# Swapping side chains on a nanobody against a PIN domain protein

Our target was a PIN domain-containing protein from Betaproteobacteria.

Target sequence: MRIFLDANVLFSAAKSDGAVRQLLGLLAQSGCASCVDAYVVEEARRNLAAKFPASIPYLNELLTTVEVIPTRAQPAGQATYGLPEKDRPVMAAAIAGHCDILVTGDKAHFAPLYGKRIEGVEILSPAMLGLKVLTRRS

Starting nanobody, numbered sequentially along the chain: EVQLVESGGGLVQAGGSLRLSCAASGSTVSINDVGWYRQAPGKQRVVVASIYSGGIIKYSNSVKGRFTISRDNAKNTVYLQMNSLKPEDTAVYYCWLETKSLDFYWGQGTQVTVSS

Folding the sequences together gives this model.
């Protein structure tokens, strides 16, 4: 199972030993592949540098454990997915990278899409992804 | 540390109503999203209702029009009003929440049993 991580998910995992960091560890133990591209990495790095610069070494370490896939610009005239322009590259990269899941904490823009599957990619919040992983063991 | 405690479950006849409550306690947190999921015996967990930041509310198709989710931010409490209950609604109901920092928590659950 291939899971694309939005920038805010990377940010949360790098910032502290919280639920997102722990979830990514459980996914790795289950043989799931975490995927990012340069677009989300750059955004996460910028935000960490501004708010929690001491976390940059952890972000760098985390990135050695994930698959980096090509960044995709959204072609003009393609589906917007109901997303603002800045979020479309994230969806496009997840689709092009053949990810099964896009996980994002961006509720303002992605909440209408949570639980939907777009071109083979299921869109989930971090809590929904945690719920999905744990439901395999009732 | 945040703890979630569900209450309000029980046995009810088909067509009846229940109101579930979920109280969040522990450390002060900036709660962003809340919701409910359920798990019937031998079945997968299913999200039934969610409130996301910005006030976006989503329901599963199986409960639309019958269930209403609400929250009281002053009390850190989320509610699920369940009307027109069906035997298929029999499950353990769990609340969940997600903070602005994307930490997330689930409760221990409350049993809802709907007899025909």
């Amino acid at each position: 199972m291939r899971i694309f991580l939005d920038a805010n998910v990377l940010f949360s995992a790098a910032k502290s030993d919280g639920a997102v960091r722990q979830l990514l560890g459980l996914l790795a133990q289950s043989g799931c592949a975490s995927c990012v591209d340069a677009y989300v990495v750059e955004e996460a790095r910028r935000n960490l540098a501004a708010k929690f610069p001491a976390s940059i070494p952890y972000l760098n370490e985390l990135l050695t454990t994930v698959e980096v896939i090509p960044t995709r610009a959204q072609p003009a005239g393609q589906a917007t997915y109901g997303l603002p322009e800045k979020d479309r590259p994230v969806m496009a990269a997840a689709i092009a990278g053949h990810c099964d899941i896009l996980v994002t904490g961006d509720k303002a823009h992605f909440a209408p899409l949570y639980g939907k599957r777009i071109e083979g990619v299921e869109i989930l919040s971090p809590a929904m992804l945690g719920l999905k992983v744990l439901t395999r063991r009732s | 540390e945040v703890q979630l405690v569900e209450s309000g479950g029980g046995l009810v006849q088909a067509g009846g109503s229940l109101r579930l409550s979920c109280a969040a306690s522990g450390s002060t947190v900036s709660i962003n999203d809340v919701g409910w999921y359920r798990q019937a015996p031998g079945k997968q967990r299913v999200v039934v209702a969610s409130i996301y930041s910005g006030g976006i509310i989503k329901y599963s198709n199986s409960v639309k029009g019958r269930f209403t989710i609400s929250r009281d931010n002053a009390k850190n409490t989320v509610y699920l009003q369940m009307n027109s209950l069906k035997p298929e609604d029999t499950a353990v109901y769990y609340c969940w929440l997600e903070t602005k920092s994307l930490d997330f928590y689930w409760g221990q659950g409350t049993q809802v049993t709907v007899s025909s």

All the structures and binding outcomes that follow were predicted by computation rather than measured.

## Step 1: Alanine at 33

With alanine in place of the binder's Asp33, the predicted complex was far less stable. This CDR1 aspartate had formed a salt bridge with the target's Lys107, whereas alanine made no lasting contact. The binder also shifted, and its Glu98 lost a second bridge to that lysine. The starting design remained our template, meaning the best design so far.

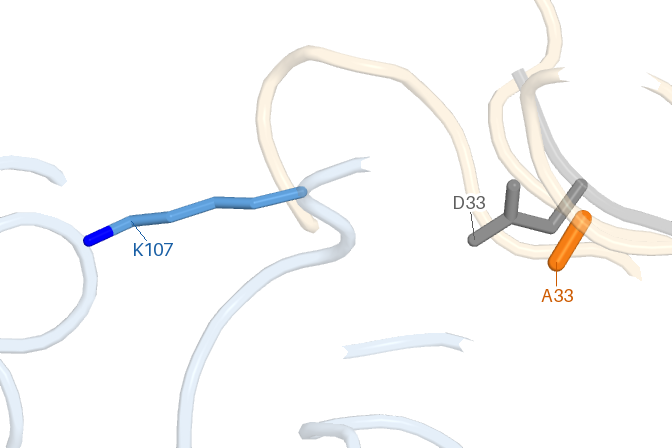
Alanine in place of Asp33 near target Lys107, with the old side chain gray, the new one orange and the target blue. Each close-up shows one of several predicted models, with close polar atoms joined by dashes; the text goes by what most predictions agree on, which may be fewer bonds.

## Step 2: Histidine at 33, tryptophan at 104

Evaluating histidine in place of Asp33 and tryptophan in place of Phe104 suggested poorer binding. Again, both salt bridges to target Lys107 disappeared. Over in CDR3, tryptophan reached the target's Leu134 but gave up Leu23 and Pro126. Either swap could have been responsible, and neither was kept.

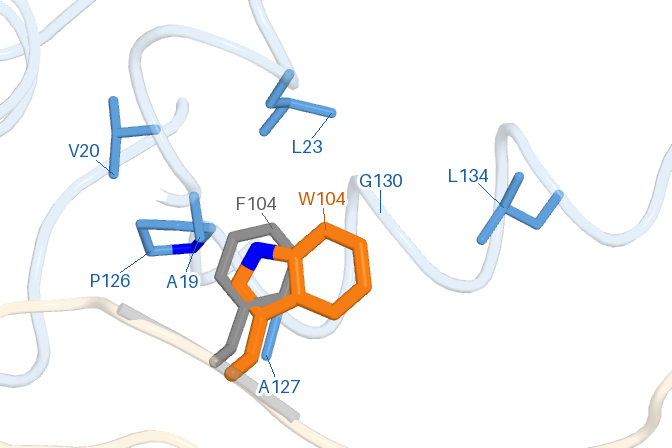
Tryptophan in place of Phe104, with target Ala19, Leu23, Pro126 and Leu134.

## Step 3: Glutamate at 33, tryptophan at 52, serine at 103

When glutamate was modeled in place of Asp33, tryptophan in place of Tyr52 and serine in place of Asp103, the complex was greatly destabilized. No reliable docking emerged, so I can only tell you what the old residues did. Besides the Asp33 bridge, Tyr52 had rested against target Ala111 and Tyr114, and Asp103 had hydrogen-bonded to the backbone of target Ala19.

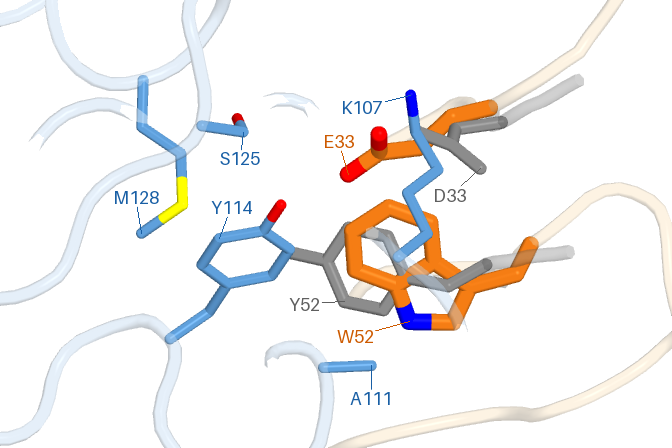
Tryptophan in place of Tyr52 and glutamate in place of Asp33, with target Lys107, Ala111 and Tyr114.

## Step 4: Lysine at 53, phenylalanine at 102

Lysine in place of Ser53, with phenylalanine in place of Leu102, was a large predicted loss for binding. Ser53 had only grazed target Lys107, while Leu102 had nestled among the target's Asn8, Ser12, Gly105 and Pro126. Charge repulsion and crowding were both plausible, but the variant's position was too uncertain to tell.

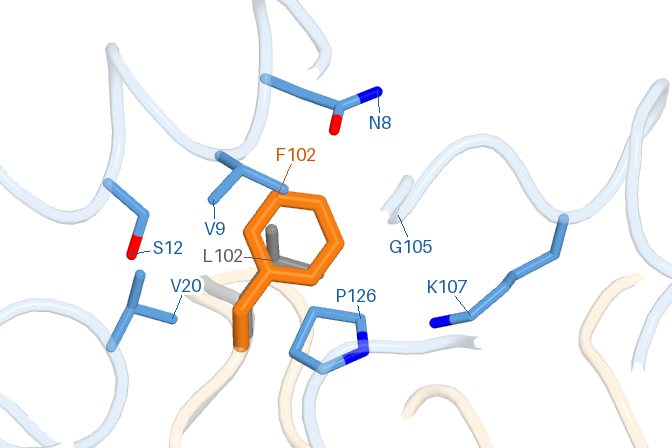
Phenylalanine in place of Leu102, overlaid on the template's pose, with target Asn8, Ser12, Gly105 and Pro126.

## Step 5: Aspartate at 32 and 101

Following the introduction of aspartate in place of both Asn32 and Ser101, the computed complex was more stable. Asp101 kept the backbone hydrogen bond to target Ser12 and added a salt bridge to target Lys15. Asp32, like the asparagine before it, only brushed target Lys107. The new bridge was the likeliest explanation, although neither swap was tried alone. Both entered the template.

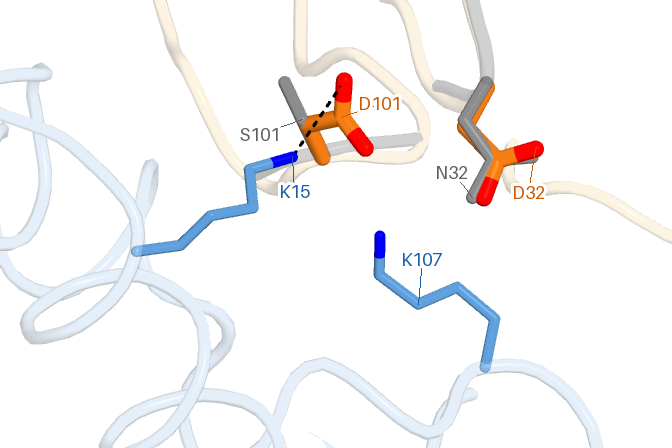
Aspartate in place of Ser101 and Asn32, with target Lys15 and Lys107.

## Step 6: Arginine at 52, glutamate at 101, asparagine at 104

Assessing arginine in place of Tyr52, glutamate in place of Asp101 and asparagine in place of Phe104 suggested much poorer binding. The binder could not be placed reliably. Phe104 had covered a largely nonpolar target patch of Ala19, Leu23, Pro126, Ala127 and Gly130. A small polar amide probably suited that patch badly, though the other swaps may have contributed.

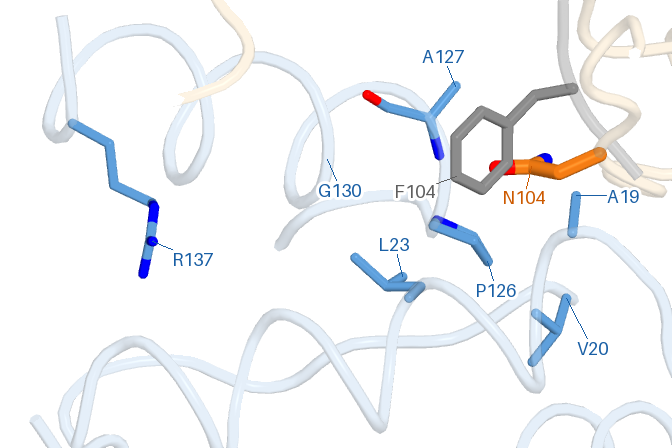
Asparagine in place of Phe104, with target Ala19, Leu23, Pro126 and Ala127.

## Step 7: Valine at 56, serine at 101, asparagine at 102

When valine was modeled in place of Ile56, serine in place of Asp101 and asparagine in place of Leu102, the complex was strongly destabilized. There was no trustworthy structure to inspect. Still, serine removed the charge that had paired with target Lys15, valine shortened the side chain touching target Pro112, and asparagine made a well-packed hydrophobic position polar. Any of these might have hurt.

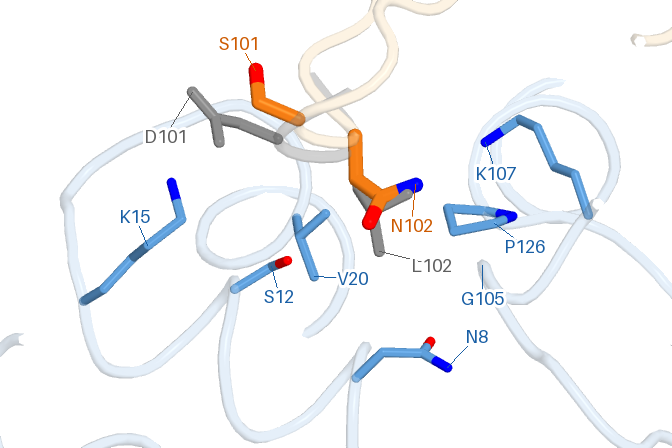
Asparagine in place of Leu102 and serine in place of Asp101, with target Asn8, Ser12, Lys15 and Pro126.

## Step 8: Aspartate at 98, glycine at 102

Aspartate in place of Glu98, with glycine in place of Leu102, was a heavy loss for predicted binding, and left the docking unresolved. Glu98 had bridged to the target's Lys107, lain against Pro126 and Ala127, and hydrogen-bonded to the Ala127 backbone. Aspartate may have been too short for all those jobs, while glycine removed the leucine side chain altogether.

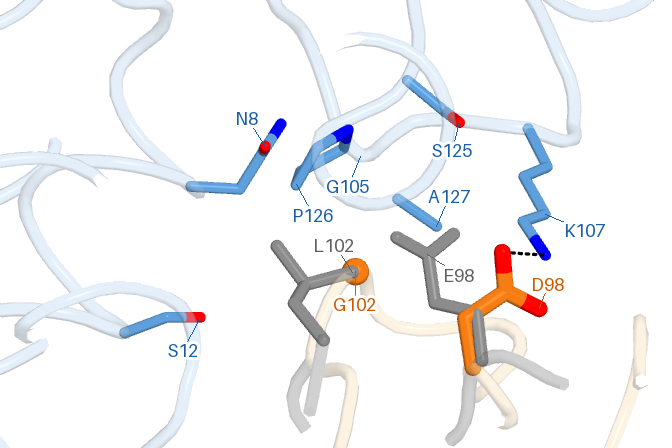
Glycine in place of Leu102 and aspartate in place of Glu98, with target Ser12, Lys107, Pro126 and Ala127.

## Step 9: Tryptophan at 104

With tryptophan in place of Phe104, this time alone, the predicted complex was less stable. The larger ring retained the target's Ala19, Leu23, Pro126 and Ala127, and traded Gly130 for Val20. Such similar contacts did not explain the loss, though the extra bulk may have fitted awkwardly. Phenylalanine stayed.

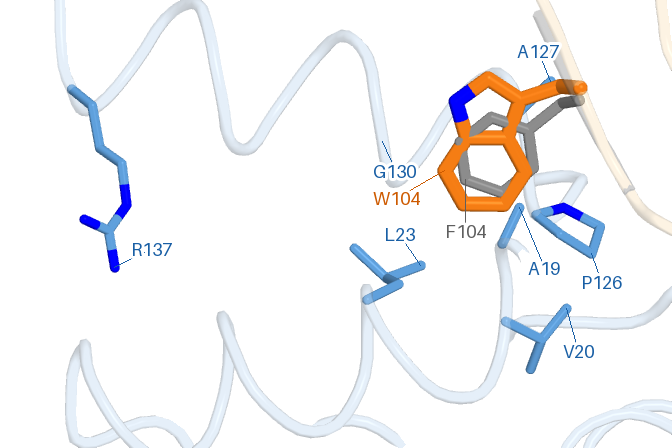
Tryptophan in place of Phe104, with target Ala19, Val20, Leu23 and Gly130.

## Step 10: Arginine at 58, tyrosine at 104

Calculations on arginine in place of Lys58 and tyrosine in place of Phe104 suggested weaker binding. Arginine preserved the hydrogen bonds to the backbone of target Pro112 and Tyr114, but brought its positive charge near target Lys116. Tyrosine kept phenylalanine's partners, while the binder's Leu102 lost touch with target Val9. Repulsion was a reasonable suspect, though unproven, and the template stood.

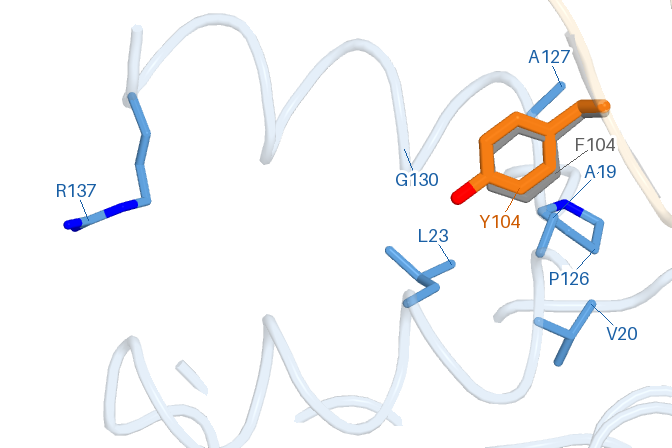
Tyrosine in place of Phe104, with target Ala19, Leu23, Pro126 and Gly130.

## Step 11: Alanine at 33, leucine at 56, glutamine at 58

When alanine was modeled in place of Asp33, leucine in place of Ile56 and glutamine in place of Lys58, the complex was stabilized. In CDR2, Leu56 touched target Ala111 as well as Pro112, and Gln58 hydrogen-bonded to the target backbone at Ala111 instead of Pro112 and Tyr114.

Now, remember how badly alanine fared in the first step. Position 33 lost its salt bridge here too, but the binder's Glu98 kept its own. The binder's Asp32 and Tyr52 also settled against target Lys107, and Tyr52 reached target Met128. These surroundings may have cushioned the loss, so we cannot conclude that alanine itself helped. All three swaps joined the template.

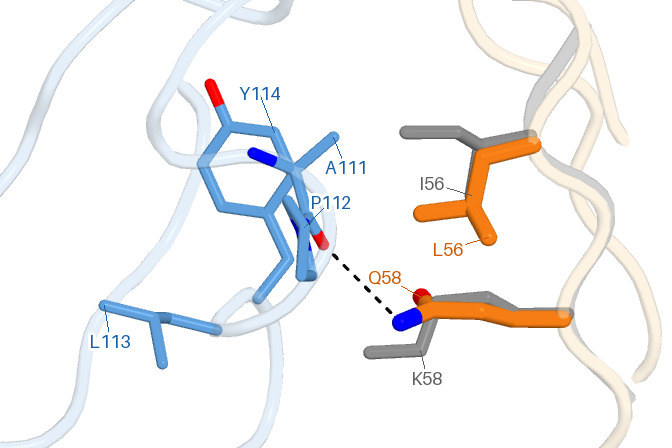
Glutamine in place of Lys58 and leucine in place of Ile56, with target Ala111, Pro112 and Tyr114.

## Step 12: Histidine at 52, leucine at 104

Histidine in place of Tyr52, with leucine in place of Phe104, was a major loss for computed binding. No dependable arrangement was found. By now Tyr52 had spanned the target's Lys107, Ala111, Tyr114 and Met128, so shrinking it along with Phe104 may have removed too much packing surface.

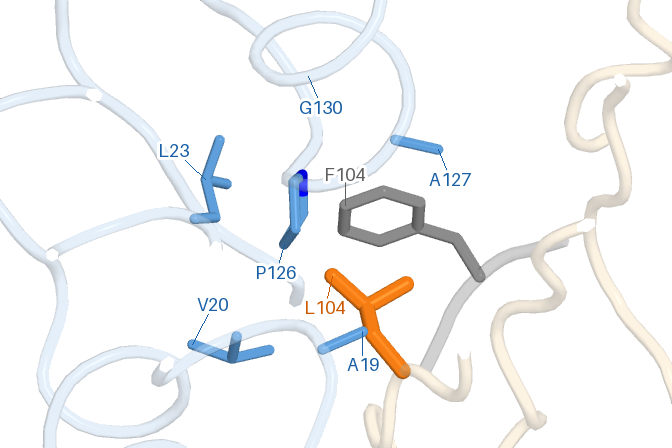
Leucine in place of Phe104, with target Ala19, Leu23, Pro126 and Ala127.

## Step 13: Tyrosine at 104

Following a single swap, tyrosine in place of Phe104, the modeled complex was about equally stable. The ring held on to the target's Ala19, Pro126 and Ala127 but left Leu23 and Gly130. Contacts elsewhere with target Met128 and Thr135 also lapsed, at no evident cost. The added hydroxyl seemed tolerable, but the template kept phenylalanine.

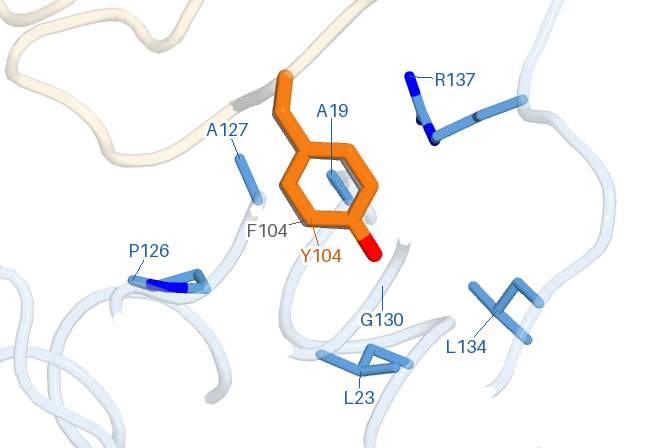
Tyrosine in place of Phe104, with target Ala19, Leu23, Pro126 and Ala127.

## Step 14: Threonine at 102

Evaluating threonine in place of Leu102 suggested poorer binding. Threonine kept most of leucine's partners, lost target Gly105 and gained a backbone hydrogen bond to target Ser12. Other contacts came and went around the interface. Notice that an extra hydrogen bond did not rescue this swap, perhaps because leucine's larger hydrophobic surface was worth more.

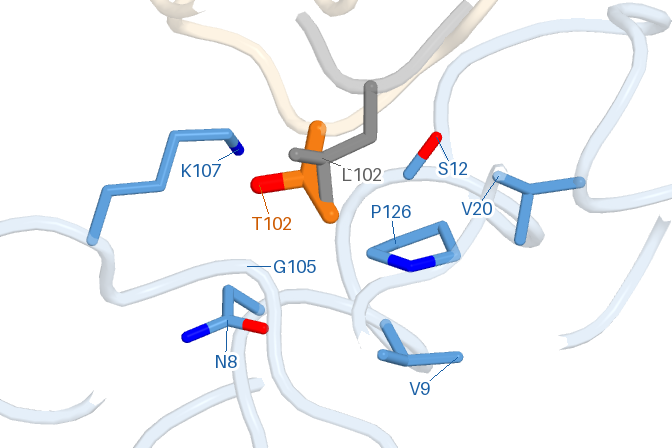
Threonine in place of Leu102, with target Asn8, Val9, Ser12 and Gly105.

## Step 15: Glutamate at 33

When glutamate was modeled in place of Ala33, the complex was stabilized. Alanine had hardly reached target Lys107. Glutamate lay against it, restored the salt bridge and hydrogen-bonded to target Ser125, a partner that the binder's Glu98 gave up. Charge and reach together probably explained the gain. Glutamate had also appeared here in the third step's poor variant, so a losing combination did not condemn each of its swaps. Glu33 entered the template.

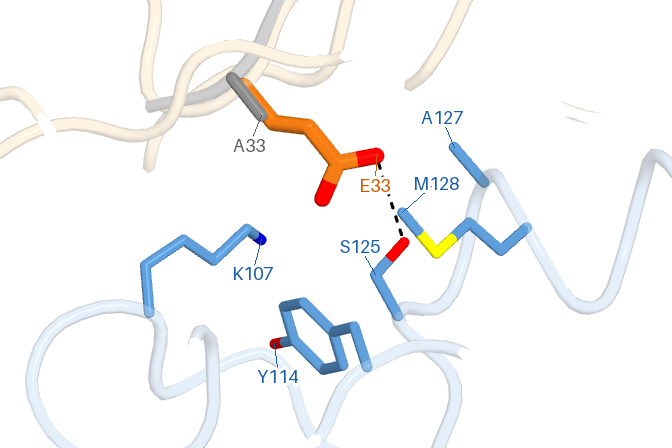
Glutamate in place of Ala33, with target Lys107 and Ser125.

## Step 16: Proline at 98, serine at 101, isoleucine at 102

Proline in place of Glu98, serine in place of Asp101 and isoleucine in place of Leu102 were together a severe predicted loss for binding. The variant had no convincing placement. It lacked two acids that had paired with target Lys107 and Lys15, and proline may also have distorted CDR3.

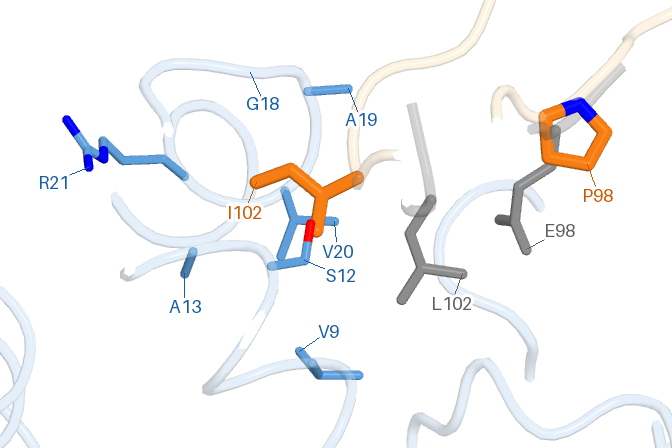
Isoleucine in place of Leu102 and proline in place of Glu98, overlaid on the template's pose, with target Val9, Ser12 and Ala19.

## Step 17: Phenylalanine at 52, valine at 56, tryptophan at 104

With phenylalanine in place of Tyr52, valine in place of Leu56 and tryptophan in place of Phe104, the predicted complex was far less stable, and its geometry was uncertain. Tryptophan had already been unfavorable alone. Trimming the two CDR2 side chains beside target Ala111 may have added to that, and none of these swaps was kept.

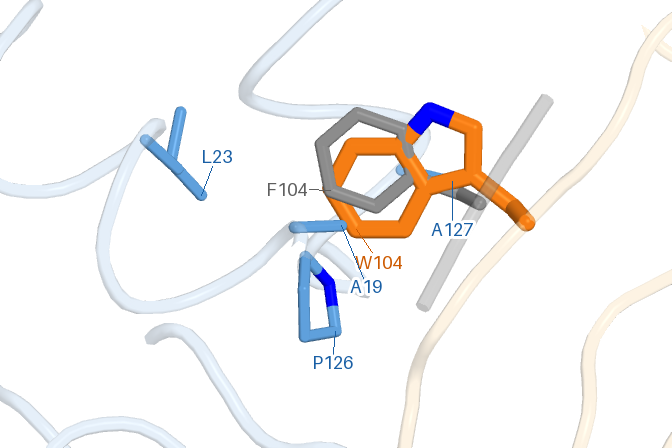
Tryptophan in place of Phe104, with target Ala19, Leu23, Pro126 and Ala127.

## What this target wanted from a binder

So, the best design was the template from step 15, predicted to bind far better than the start, with a confidently modeled interface. It carried Asp32, Glu33, Leu56, Gln58 and Asp101.

Final sequence: EVQLVESGGGLVQAGGSLRLSCAASGSTVSIDEVGWYRQAPGKQRVVVASIYSGGLIQYSNSVKGRFTISRDNAKNTVYLQMNSLKPEDTAVYYCWLETKDLDFYWGQGTQVTVSS

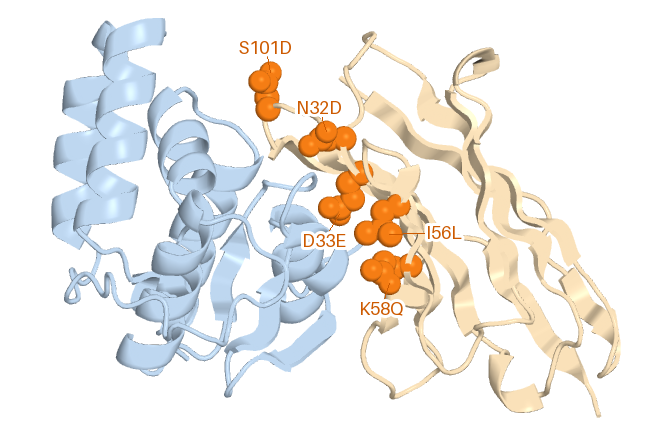
The final complex, with the target pale blue, the binder pale orange and the side chains that differ from the start as orange spheres.

First, the predictions favored acids facing the target's lysines. In the final model, the binder's Asp32, Glu33 and Glu98 all bridged to target Lys107, and Asp101 paired with target Lys15.

Second, they favored hydrophobic side chains of a particular size. In CDR3, that meant leucine at 102 and phenylalanine at 104, both touching target Pro126, with tyrosine tolerated at 104. In CDR2, Tyr52 and Leu56 covered the surface around target Ala111, although these positions, like 58, were only ever changed alongside others. The binder's Tyr37, Trp96 and Trp106 gathered around target Leu131 and were never varied.

Finally, the predictions argued against tryptophan at 104, threonine at 102, and removing the acid at 33 without compensating contacts. More tentatively, since the evidence came from combined swaps, they disfavored replacing Glu98, shrinking the aromatics at 52 and 104, and bringing positive charge close to the target's Lys107 or Lys116.